# Editing a minibinder against a fungal glutathione transferase

The target is a glutathione transferase from Agaricomycetes.

Target sequence: MVVKLYGHPLATSGQRIQVILEELSVPYELITLSLKDQQHKTPEYLAHQPFGQLPYMDDDGSSCSRRARDVPKTARFEQAASVELSNFEAPVSQLAWEVRYKPMRGLTTIPEEALAYKTKLEGRIDAYDVMLSKTKFLAGDELTMVDLFHLPHGSFLEEQGFDFVSGESSRWPNVARWWKEISARPSWKKVVGSS

Starting binder: SKEVELVVVVPSPFDPPEDQKATFKKQAKEFMEIVKDIIEDKGGNLSDDSKETLALLERLADRIDNSNDLSEIKNLFTFFIILLLIFVKDNS

The two are predicted to dock like this:
């Protein structure tokens, strides 16, 4: 199976797909769309070239991480956790709109809205820190897709100088421990390095 | 062997939110038509794991179609794509 992923390298939805493809060792090609040229390819192109028989690709000689090979099963069990992930992503996305994307478009940040989104996110990270004080990862002591889905937005928060995940503040020590572990994964380093 | 090309389009974060939502929703519907074609080619003969994955795909597609929240749609679409890749790999 050959996967072509069309999108901007910094698009968080695309980066989530990339990190999972890297964890699963699924080959893919990232095709960059220009920010000025909103180029889209629809699934109709795919429908005219339906899936054929995919060559089965074995991992060369060494077993992949058991957790990486179990990501699909984890997705079926973690579907309910998508509500909690939305509660993280929503305020981060709204904060990114105000502080990153508005200025890039020549629009003015509304400080009161940026503060409101930041305050909401602080409350959500407080809850994460309590959960991570009890378990190694968000869904228990095993890594799941739910953890990995935080990588693009968590990376954005660090890049913008927020200390929600960095550990520079003493407020969220369990989040900092968790973040250090998931952000160090080779899958994510490859996604960031190919951007 | 033949290579199968899967095309997934992630809209730009600079697109209007309504256009981004429409792109995600359209793709989810079209991918579900591909899933139906795969099931027909197998004569409805799916493993228990593939039946469970199919049920999740159907629920996620419905939630994507009915949501007005772009952040929710993005999360659901990511889960949907991962489950779609598993389903296609296991059944083609």
């Amino acid at each position: 199976m050959v996967v072509k992923l069309y999108g901007h390298p910094l698009a968080t939805s695309g980066q989530r797909i990339q990190v999972i493809l890297e964890e699963l060792s699924v080959p893919y090609e990232l095709i960059t769309l220009s920010l000025k040229d909103q180029q889209h390819k629809t699934p109709e192109y795919l429908a005219h070239q339906p899936f054929g028989q995919l060559p089965y690709m074995d991992d060369d000689g060494s077993s992949c991480s058991r957790r990486a090979r179990d990501v699909p099963k984890t997705a079926r069990f973690e579907q309910a956790a998508s509500v909690e992930l939305s509660n993280f992503e929503a305020p981060v996305s709204q904060l990114a709109w105000e502080v990153r994307y508005k200025p890039m478009r020549g629009l003015t940040t509304i400080p009161e809205e940026a503060l409101a989104y930041k305050t909401k996110l602080e409350g959500r990270i407080d809850a994460y820190d309590v959960m991570l004080s009890k378990t190694k990862f968000l869904a228990g002591d095993e890594l799941t897709m739910v953890d990995l889905f935080h990588l693009p937005h968590g990376s954005f928060l660090e890049e913008q100088g927020f200390d929600f995940v960095s550990g520079e503040s003493s407020r969220w020590p369990n989040v900092a421990r968790w973040w250090k572990e998931i952000s160090a994964r080779p899958s994510w380093k490859k996604v960031v390095g190919s951007s | 062997s033949k290579e199968v090309e899967l095309v997934v389009v992630v809209p730009s974060p600079f697109d209007p939110p309504e256009d981004q939502k429409a792109t995600f929703k359209k793709q989810a519907k079209e991918f579900m038509e591909i899933v139906k074609d795969i099931i027909e080619d197998k004569g409805g003969n799916l493993s228990d794991d593939s039946k469970e994955t199919l049920a999740l795909l159907e629920r996620l597609a419905d939630r994507i179609d009915n949501s007005n929240d772009l952040s929710e749609i993005k999360n659901l679409f990511t889960f949907f794509i991962i489950l779609l890749l598993i389903f296609v790999k296991d059944n083609s």

Every structure and every change in binding described here is a computed prediction, not a measurement.

## The third helix and the strand

What happens with S12->H and I86->W together? The binder's loop residue S12 only grazes target Q38, and I86, in its third helix, has no lasting target contact.

Predicted affinity is about the same, so the starting design remains the parent sequence, on which the next edits are made. H12 meets target H8 and L35, and W86 meets target L24 and P72. However, the binder shifts and its I81 leaves target I17, so gains and losses may cancel.

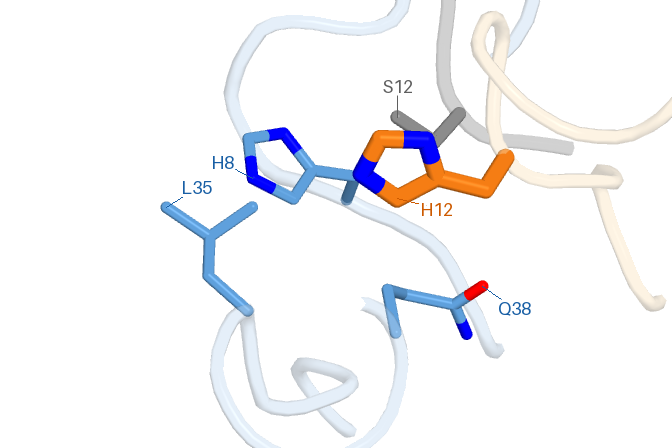
S12->H, with the old side chain in gray, the new one in orange, and target H8, L35 and Q38 in blue. Only one of the repeated predictions is pictured each time, with dashes for its possible hydrogen bonds; some don't hold up in repeat predictions, and the text doesn't count them.

What about I82->M, where the binder's isoleucine rests against target I20 and M145?

Predicted affinity is much higher, and this becomes the parent sequence. M82 keeps both partners and adds target F77, while a shift brings binder F77 against target I17 and binder L85 against target L24. Isoleucine branches close to the backbone, and removing that branch may let the helix settle better.

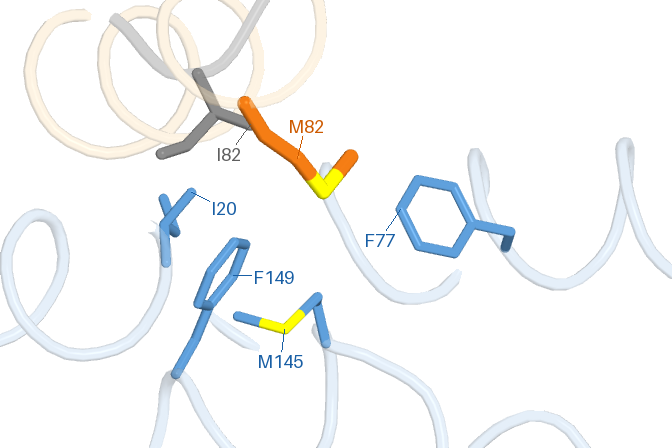
I82->M among target I20, F77, M145 and F149.

How does the pair V8->I and L83->Y fare? In the binder's strand, V8 makes backbone hydrogen bonds with target K4 and Y6 and touches target L5. Binder L83 has no consistent partner.

The pair gives higher predicted affinity, and both edits are carried forward. I8 preserves the strand contacts and also reaches target I17, while Y83 brushes target T74 and E78. Fuller hydrophobic packing beside the strand is a plausible reason, but this step cannot separate the two edits.

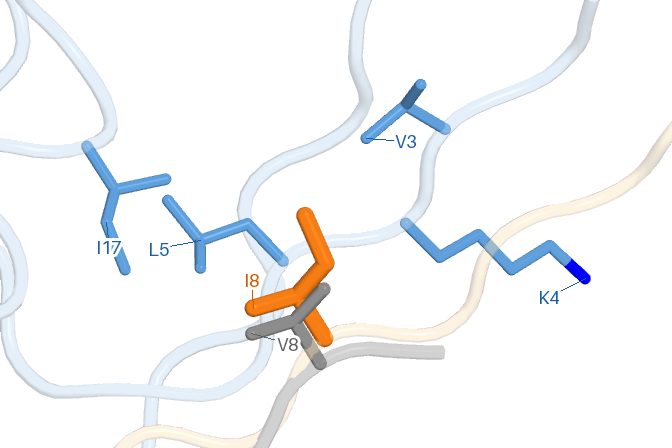
V8->I beside target V3, K4, L5 and I17.

Binder F79 lies against target E78, S82, L85, V146 and F149. What does F79->I do?

Predicted affinity hardly moves, and F79 stays. I79 retains only target F149, while binder N75 gains target L85 but loses its hydrogen bond to target E89, and binder M82 touches target F77. A smaller hydrophobic residue may suffice because its neighbors adjust.

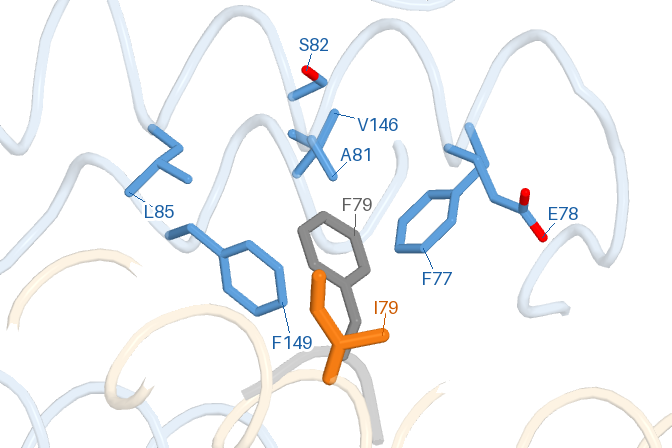
F79->I with target E78, S82, L85, V146 and F149.

## The strand and its flanking loops

Binder E3, just before the strand, touches target M1 and V2. What follows from E3->F?

Predicted affinity is essentially unchanged, and the edit is dropped. F3 touches only target V2, and binder L6 and L56 lose target M1 and A75, respectively. The ring apparently finds no pocket to fill.

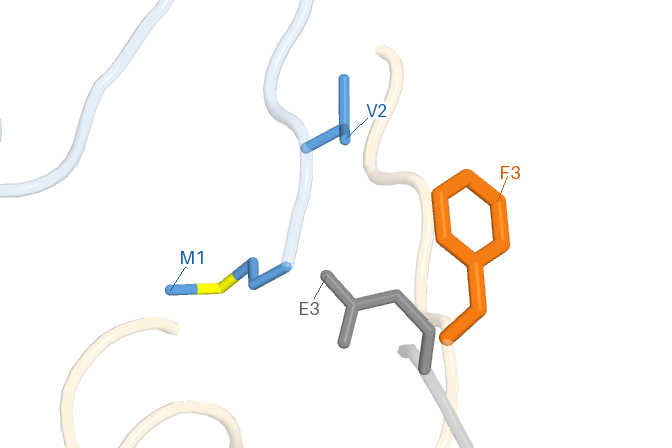
E3->F next to target M1 and V2.

What if L6->Q comes with F14->S? Binder L6 sits against target M1 and V3, with backbone hydrogen bonds to target V2 and K4. In the loop after the strand, binder F14 touches target L35, Q38, Y101 and R105, and its backbone bonds to target Y45.

Predicted affinity is much lower, so the parent sequence stands. In a shifted pose, Q6 keeps the backbone bonds and target M1 but loses V3, and S14 holds only target L35, through contact and a hydrogen bond. A polar amide probably suits the hydrophobic side of the strand poorly, although the loss of the loop's ring may contribute.

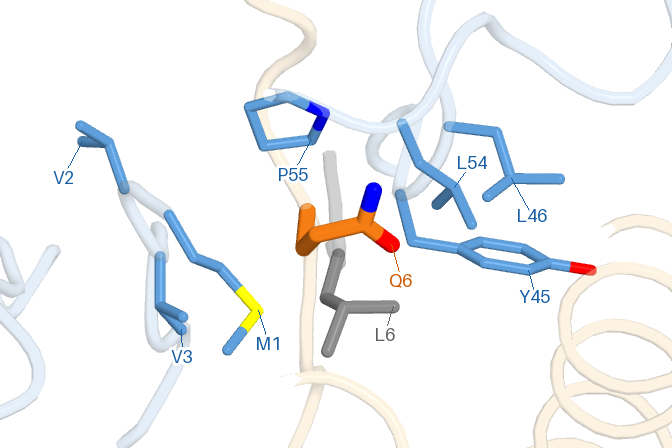
L6->Q near target M1, V2 and V3, with the old binder laid onto the new pose.

And F14->W with F79->N? Binder F14 has the loop contacts just described, and binder F79 covers the target patch around L85, V146 and F149.

This step has lower predicted affinity, and neither edit is kept. W14 touches target K41, L46 and R105, while N79 only skims target F77, A81 and F149. The salt bridge from binder R63 to target E78 is among the other losses. Since isoleucine is tolerated at 79, asparagine's polarity is a reasonable suspect, but tryptophan could share the blame.

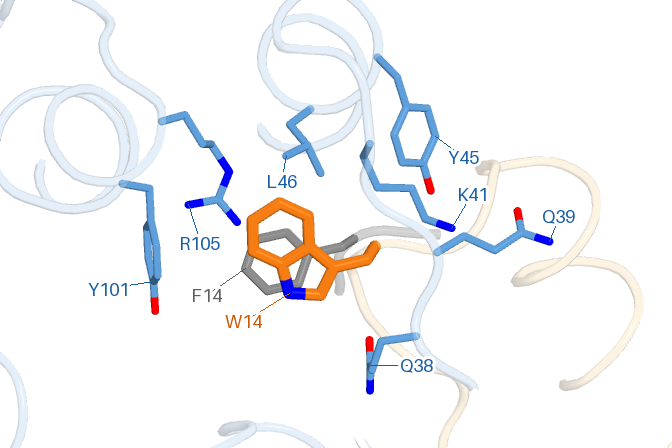
F14->W with target Q38, K41, L46, Y101 and R105.

## Along the third helix

Does trimming a carbon with I81->V matter, where the binder leans on target I17?

The result is similar predicted affinity, and I81 stays. Valine still reaches target I17, which suggests the extra carbon is dispensable.

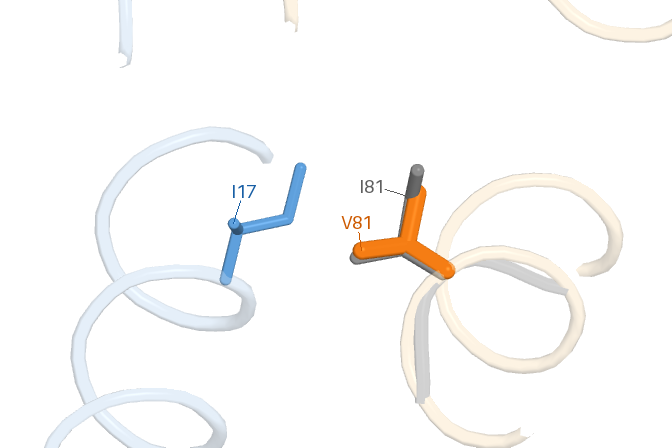
I81->V against target I17, with the old binder superposed on the new pose.

What comes of M82->Y with K89->E? Binder M82 contacts target I20 and M145, and binder K89 hydrogen-bonds to the backbone of target L24.

Predicted affinity holds roughly level, leaving the parent sequence as it is. The binder shifts, and Y82 adds target L24 to the methionine's partners. E89 lacks the hydrogen bond and merely grazes target M1. The edits may offset each other, or each may matter little.

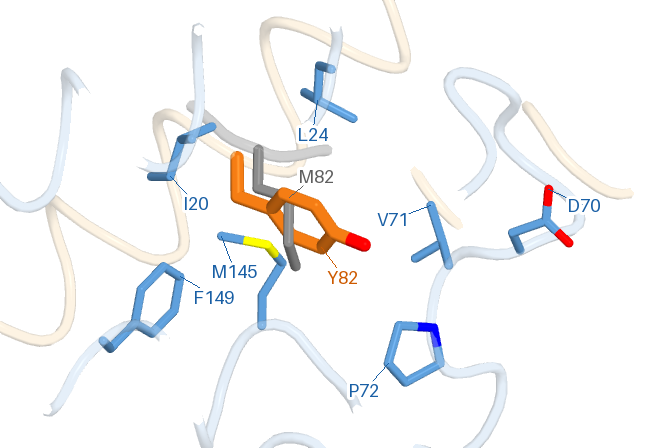
M82->Y among target I20, L24, M145 and F149.

## Loop contacts

Binder D69, in the loop before the third helix, touches target L54. What is the effect of D69->S?

There is little change in predicted affinity, and D69 is retained. Serine has no stable target contact, so the original one probably contributes little.

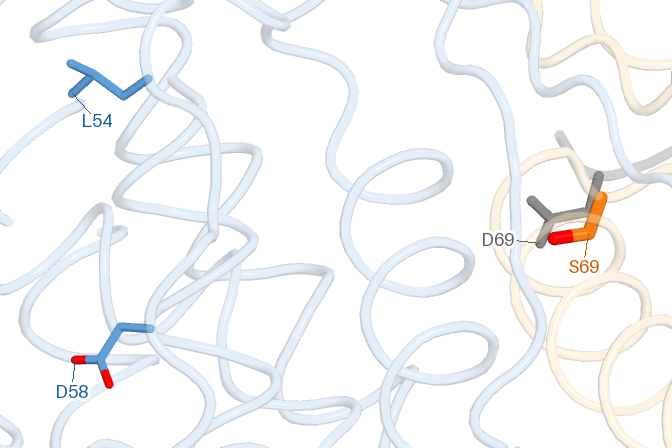
D69->S near target L54 and D58.

How about E3->V, back where the binder meets target M1 and V2?

Predicted affinity is comparable, so E3 remains. Valine keeps both partners and adds target Y56, but the pose moves and binder E5 loses its salt bridge to target K4, perhaps an even trade.

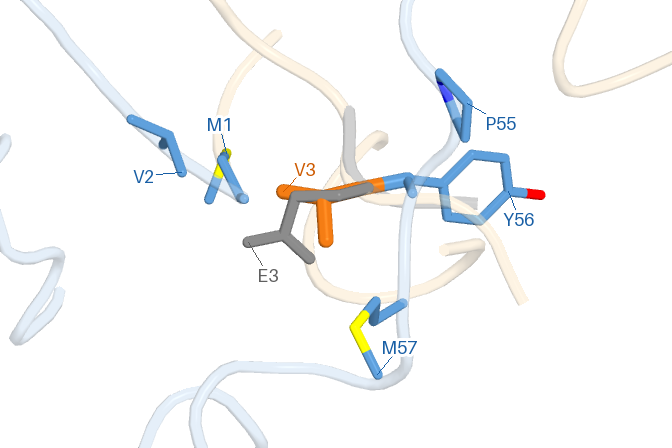
E3->V with target M1, V2 and Y56, the old binder overlaid on the new pose.

## The helical face

What happens when M82->A leaves just a methyl group where the binder meets target I20 and M145?

Predicted affinity is about the same, and the parent sequence keeps M82. Alanine touches only target I20, so methionine's reach seems unnecessary. This supports the inference that I82->M helps mainly by removing an awkward isoleucine, though the surrounding sequence has changed since that step.

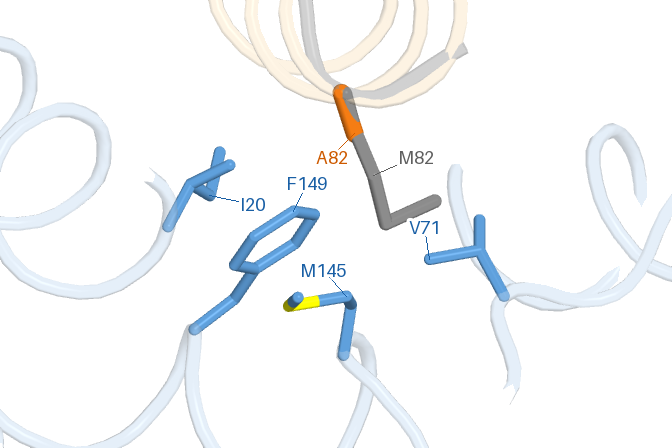
M82->A with target I20, V71, M145 and F149.

In the binder's second helix, E52 is only just in reach of target T74. Does E52->D make a difference?

Predicted affinity stays close to that of the parent sequence, and the edit is not adopted. D52 has no persistent contact, while binder T53 and L56 engage target K73 and binder M82 meets target V71. The position seems peripheral.

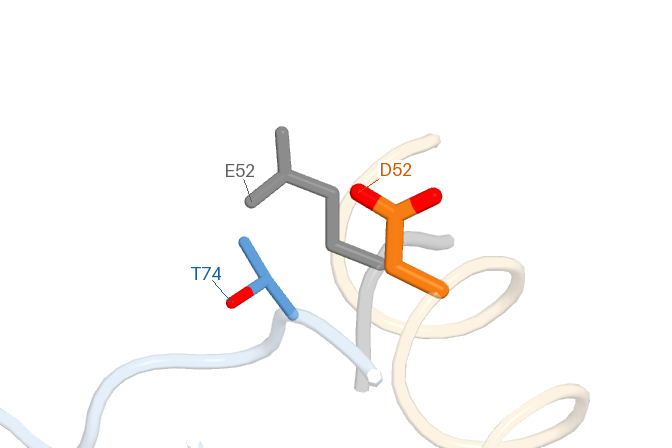
E52->D beside target T74.

## The loop after the strand and the ends of the third helix

What does F14->D do alone, replacing the binder ring that touches target L35, Q38, Y101 and R105?

It leaves predicted affinity roughly unchanged, and F14 stays. D14 touches only target K41, and binder R63 loses its salt bridge to target E78. The contacts do not explain this tolerance. It does suggest that L6->Q and F79->N are the costlier edits in their pairs, although neither is tested alone.

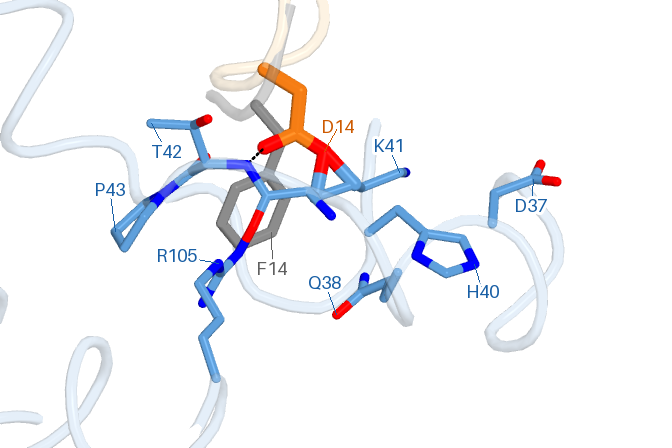
F14->D near target Q38, K41 and R105.

Binder V88 rests on target M1. How does V88->M compare?

Predicted affinity shows no clear difference, so V88 is kept. M88 has the same partner, and its added length appears to offer little. Elsewhere, binder E5 and K89 gain contact with target K4 and V26, respectively, while binder L6 loses target M1.

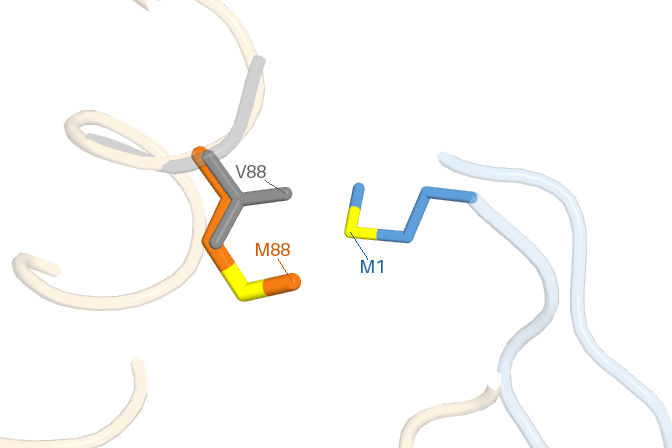
V88->M against target M1.

Binder N75 hydrogen-bonds to target R16, S86 and E89. What happens with N75->V?

Predicted affinity is higher, and the edit joins the parent sequence. V75 gives up those bonds and nestles against target S82, L85 and E89. Binder S71 now meets target E89 and A90, and binder P13 meets target Y101, though binder F79 loses target L85. A buried amide must shed water, and its hydrogen bonds may repay that cost less well than valine's nonpolar packing does.

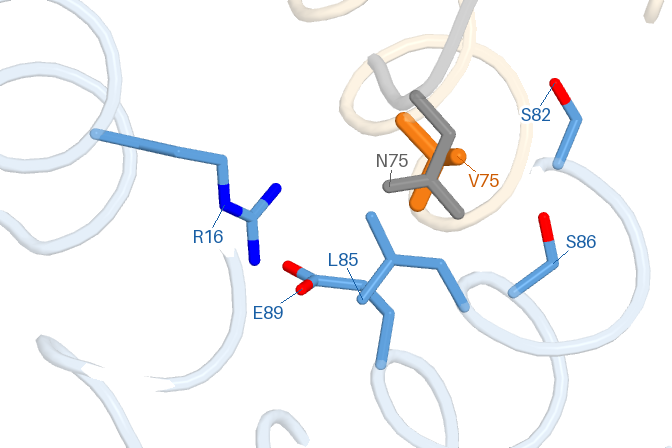
N75->V among target R16, S82, L85, S86 and E89.

## The whole interface

The best design carries V8->I, N75->V, I82->M and L83->Y. Its predicted affinity is much higher than the starting binder's, and its interface is modelled with confidence.

Final binder: SKEVELVIVVPSPFDPPEDQKATFKKQAKEFMEIVKDIIEDKGGNLSDDSKETLALLERLADRIDNSNDLSEIKVLFTFFIMYLLIFVKDNS

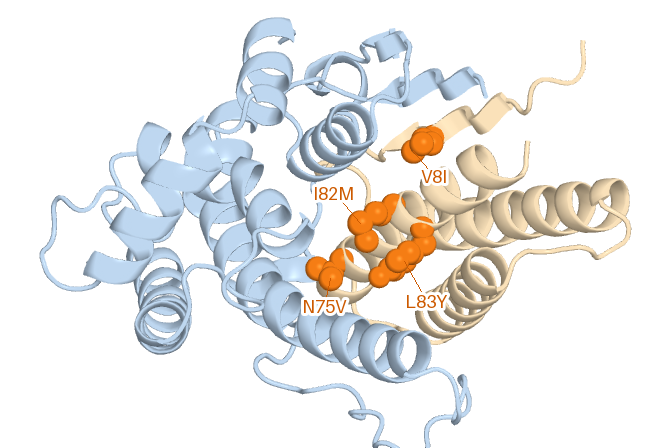
The final complex, with the target in pale blue, the binder in pale orange, and side chains that differ from the start as orange spheres.

What, then, does this target want? The predictions favor a binder whose residues 4, 6, 8 and 10 pair through the backbone with target V2, K4 and Y6. Hydrophobic side chains accompany that pairing, with binder L6 against target M1 and V3, and binder I8 against target L5 and I17.

Alongside the strand, they favor a largely nonpolar helix face: valine over asparagine at binder position 75, phenylalanine or isoleucine at 79, and isoleucine or valine at 81. Position 82 appears to suit side chains of varied size that do not branch next to the backbone. Binder Y83 lies against target E78, but its benefit is seen only together with I8.

The predictions argue against isoleucine at 82 and, less certainly because the edits are paired, against polar amides at 6 and 79. The single edits at binder positions 3, 14, 52, 69 and 88 change little, so even a residue with many contacts need not be one that carries the interface.